# Changing a nanobody against ThiS, one residue at a time

The target is thiamine biosynthesis protein ThiS: MNISVNGETREVAPGTALDTLVRTLTAAPSGVAAALNETVVPRAQWATTALSDGDRVEVLTAVQGG

The starting nanobody, numbered sequentially along its chain, is: AVQLQASGGGFVQPGGSLRLSCAASGFTSVLSPYGWFRQAPGKEREFVSAIVVGIGITYYADSVKGRFTISRDNSKNTVYLQMNSLRAEDTATYYCARKKYAGYWNPGSESEYDVWGQGTQVTVSS

None of these binders has been made or tested, and all structures and binding effects are predictions.

1. The first candidate is Tyr101Arg, in the binder's CDR3 loop, where the tyrosine lies against target Asn6 and Gly7. It comes out about level with the starting design in the prediction and is not kept. Arginine hydrogen-bonds to the backbone of Asn6, apparently a fair trade for the ring's packing.

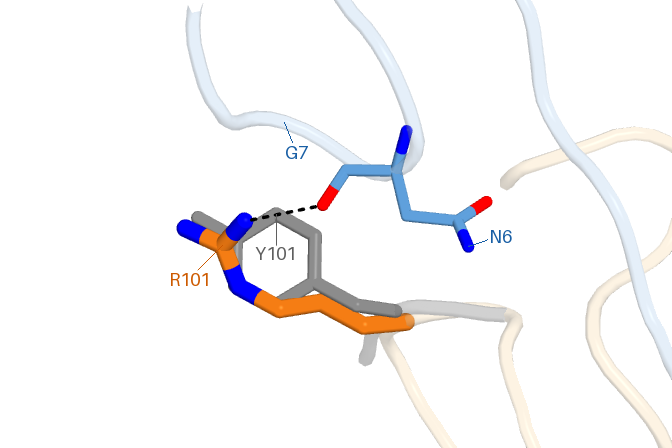
Tyr101Arg beside target Asn6 and Gly7, with the old side chain gray, the new one orange and the target's residues blue. Only one of the repeated predictions is pictured each time, with dashes for its possible hydrogen bonds; some don't hold up in repeat predictions, and the text doesn't count them.

2. Val52Tyr changes a CDR2 valine that rests on Leu60, in a target strand. This candidate comes out behind. The tyrosine cannot be placed reliably, and a plausible reading is that its ring is too large for the space beside Leu60.

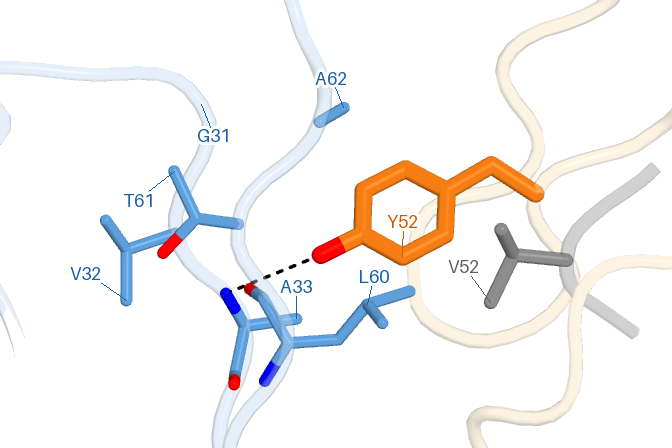
Val52Tyr with target Ala33, Leu60 and their neighbours.

3. Tyr101Trp returns to the tyrosine that covers target Asn6 and Gly7. The prediction hardly moves, so the starting design remains the running best. Tryptophan covers the same loop residues, which suggests that the larger ring finds nothing more to use.

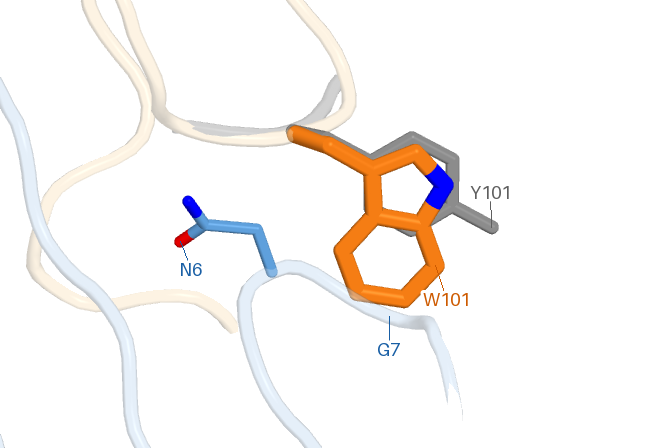
Tyr101Trp beside target Asn6 and Gly7.

4. Leu31Tyr replaces a CDR1 leucine nestled among target Ala33, Ala34, Ala35, Glu58 and Leu60. It falls far behind in the prediction. No dependable pose emerges for the tyrosine. Leucine probably fits this largely nonpolar strand surface closely, leaving little room for a long, rigid ring with a polar tip.

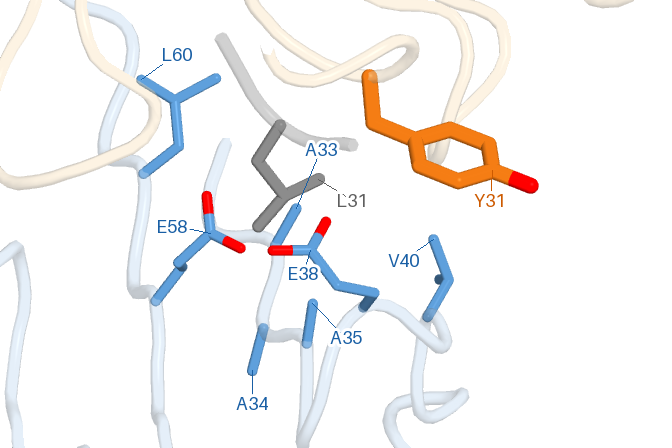
Leu31Tyr laid onto the earlier design's pose, with target residues including Ala33, Ala34, Ala35, Glu58 and Leu60.

5. Ile55Phe alters the CDR2 isoleucine that touches Val40 in a target loop. The candidate comes out behind the running best. Where the phenylalanine sits is uncertain, but both side chains are hydrophobic, so size or shape is the likelier problem.

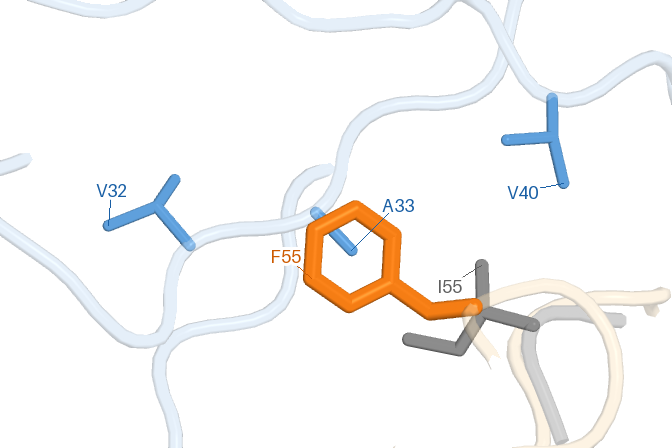
Ile55Phe with target Val32, Ala33 and Val40.

6. Ile55Tyr puts a hydroxyl-bearing ring in place of the same isoleucine against target Val40. The prediction places it behind as well. This ring also has no trustworthy position, and together the two results suggest that the spot suits a branched aliphatic side chain better than an aromatic one.

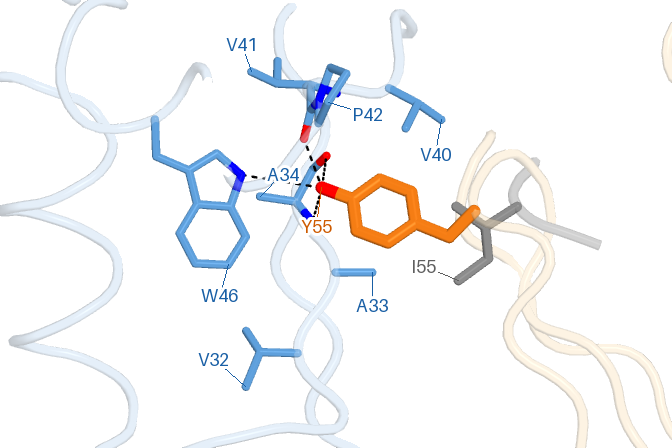
Ile55Tyr with target residues including Val40, Pro42 and Trp46.

7. Tyr104Gly removes a CDR3 side chain that hydrogen-bonds to target Thr26 and leans on Thr26, Thr61 and Val63. It comes out behind. The new geometry is unclear, though glycine cannot supply those side-chain contacts and may also loosen the loop.

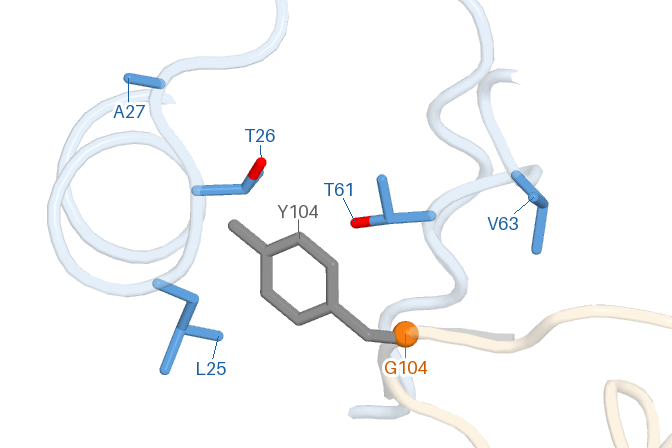
Tyr104Gly with target Thr26, Thr61, Val63 and nearby residues.

8. Ala102His enlarges a CDR3 alanine whose methyl group meets target Leu60. This candidate trails the running best, which is still the starting design. The histidine's placement is unresolved, and a polar ring may simply be too bulky here.

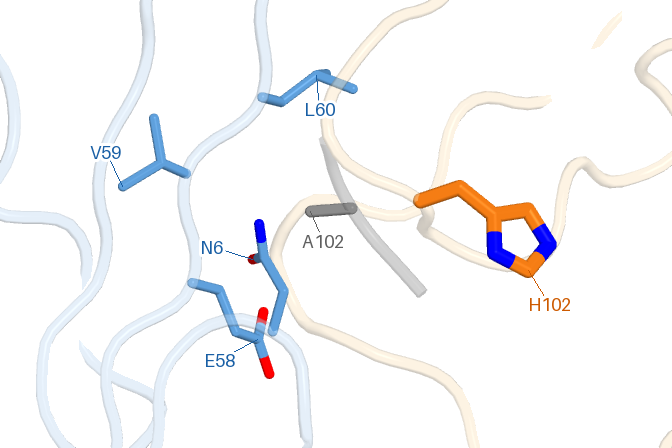
Ala102His with target Asn6, Glu58, Val59 and Leu60.

9. Ser29Gly takes away a CDR1 side chain, at a position that hydrogen-bonds to target Glu58. It comes out ahead in the prediction and becomes the running best. Glycine only grazes Glu58, and packing is also lost between binder Pro33 and target Leu60, and between binder Tyr104 and target Thr26. These losses do not explain the gain. Perhaps glycine's backbone freedom lets the loop settle more comfortably.

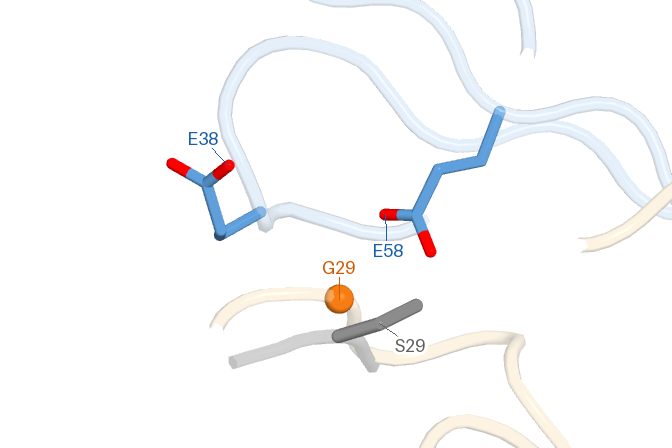
Ser29Gly beside target Glu38 and Glu58.

10. Glu112Asp shortens a CDR3 side chain that has no lasting contact with the target. The candidate moves ahead, and the change joins Ser29Gly in the running best. Aspartate makes no steady contact either, but binder Pro33 again meets target Leu60, and binder Tyr104 regains its packing against target Thr26. With the charge unchanged, an indirect effect on loop shape seems likely.

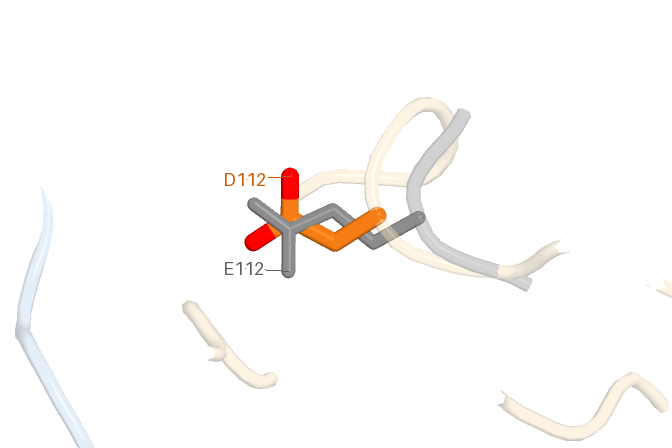
Glu112Asp, with no target residue near enough to draw.

11. Tyr104Gly is now applied to the design carrying Gly29 and Asp112, where the tyrosine hydrogen-bonds to target Thr26 and touches Thr26, Thr61 and Val63. Once more it comes out behind. Glycine loses the hydrogen bond and merely brushes Thr61 and Val63, supporting the idea that this position needs a side chain to cover the surface.

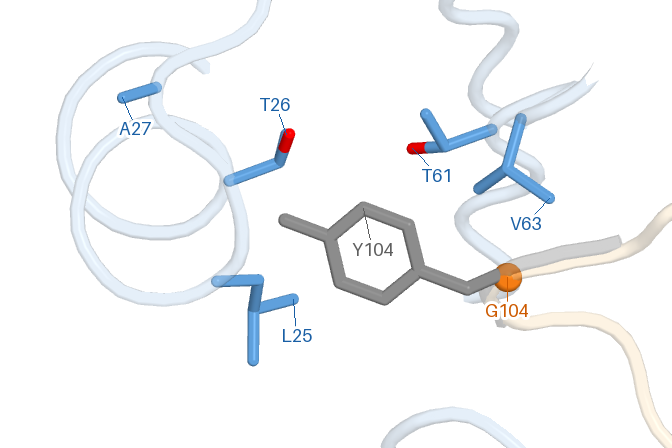
Tyr104Gly with target Leu25, Thr26, Ala27, Thr61 and Val63.

12. Val53Pro changes a CDR2 valine that makes no consistent contact with ThiS. The prediction puts it ahead, so the running best takes on Pro53 too. Proline likewise has no regular partner on the target, leaving the gain unexplained by contacts. Its ring restricts the backbone and might steady the loop that presents binder Val52 and Ile55.

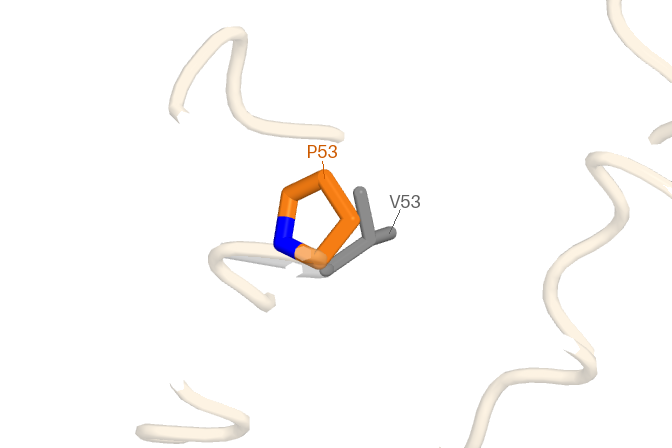
Val53Pro, with no target residue near enough to draw.

13. Val52Trp swaps the neighbouring valine, still resting on target Leu60, for the largest aromatic side chain. It lands far behind the running best. Tryptophan cannot be positioned with confidence. As with tyrosine here, crowding is the likely cause, and the bigger ring goes with a bigger setback.

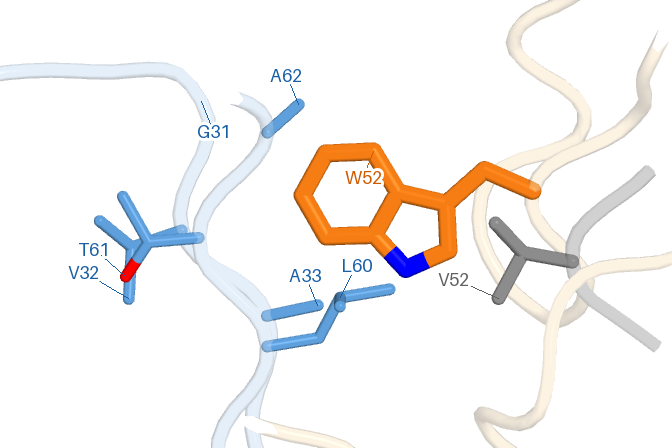
Val52Trp with target Ala33, Leu60 and their neighbours.

14. Ala102Val adds two methyl groups to the alanine that touches target Leu60. This candidate comes out far behind in the prediction. Valine reaches both Leu60 and target Asn6, but binder Tyr101 loses its hold on Asn6 and Gly7. Taken with the histidine result, this suggests a tight space where extra bulk disturbs the surrounding loop.

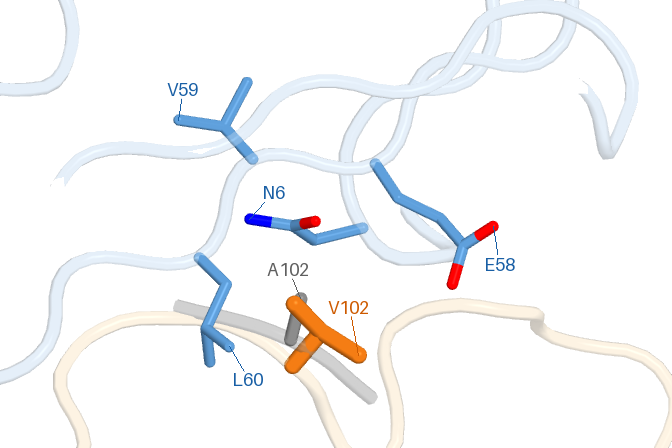
Ala102Val with target Asn6, Glu58, Val59 and Leu60.

15. Tyr104Ile puts an aliphatic side chain where tyrosine hydrogen-bonds to target Thr26 and lies against Thr26, Thr61 and Val63. The prediction is about even, and the running best keeps its tyrosine. Isoleucine retains only the packing with Val63. Since glycine falls behind and isoleucine does not, hydrophobic bulk near Val63 may matter more than the hydrogen bond.

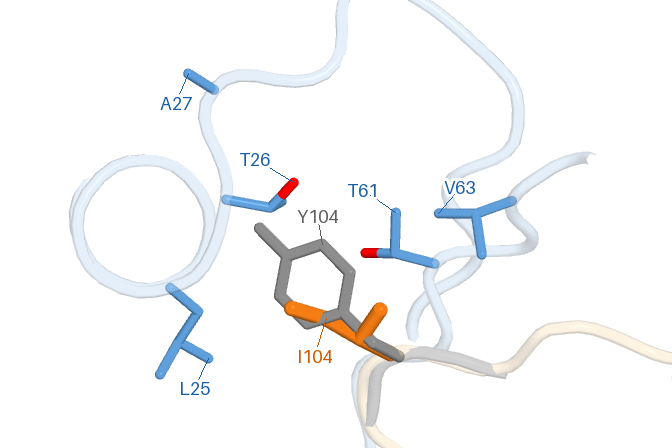
Tyr104Ile with target Thr26, Thr61, Val63 and nearby residues.

16. Trp105Phe shrinks a CDR3 ring that spans target Leu60 and Ala62, at a position whose backbone hydrogen-bonds to those of Thr61 and Val63. It comes out behind and is not kept. Phenylalanine preserves the backbone bonds and the Leu60 contact but no longer reaches Ala62, so tryptophan's wider face probably accounts for the difference.

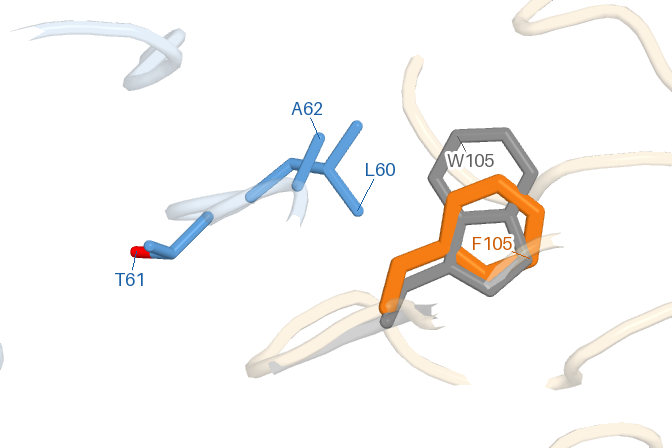
Trp105Phe with target Leu60, Thr61 and Ala62.

The best design overall carries Ser29Gly, Val53Pro and Glu112Asp. It comes out far ahead of the start in the prediction, with a confidently modelled interface.

Its sequence is: AVQLQASGGGFVQPGGSLRLSCAASGFTGVLSPYGWFRQAPGKEREFVSAIVPGIGITYYADSVKGRFTISRDNSKNTVYLQMNSLRAEDTATYYCARKKYAGYWNPGSESDYDVWGQGTQVTVSS

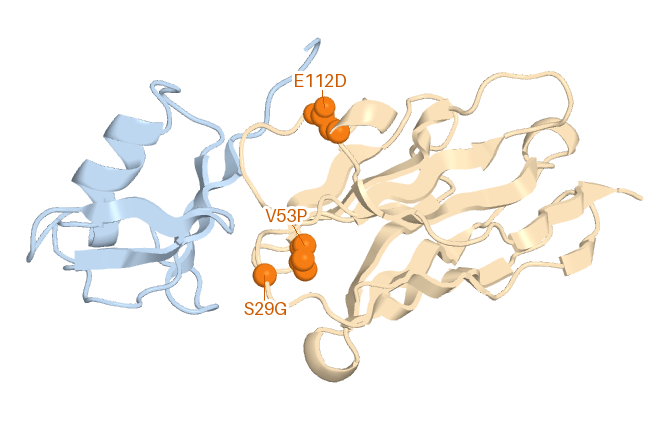
The final complex, with the target pale blue, the binder pale orange and the side chains that differ from the start as orange spheres.

The predictions favor a binder that surrounds target Leu60 with closely fitted nonpolar side chains, here Leu31, Pro33, Val52, Ala102 and Trp105. Backbone hydrogen bonds accompany that packing: binder Gly103 and Trp105 pair with the target stretch from Val59 to Val63, and in the final design binder Val30 and Leu31 bond to target Glu58.

Among the side chains tried, the binder does best with leucine at 31, valine at 52, isoleucine at 55, a small alanine at 102 and a broad tryptophan at 105. Position 104 appears to need hydrophobic bulk against target Val63, from either tyrosine or isoleucine. Position 101 is more tolerant, with tyrosine, tryptophan and arginine faring about alike beside target Asn6.

The changes to avoid, in these predictions, are aromatic rings at 31, 52 and 55, added bulk at 102, glycine at 104 and a smaller ring at 105. The favored changes, Gly29, Pro53 and Asp112, have little or no direct contact with ThiS and may work by shaping the loops that carry the interface.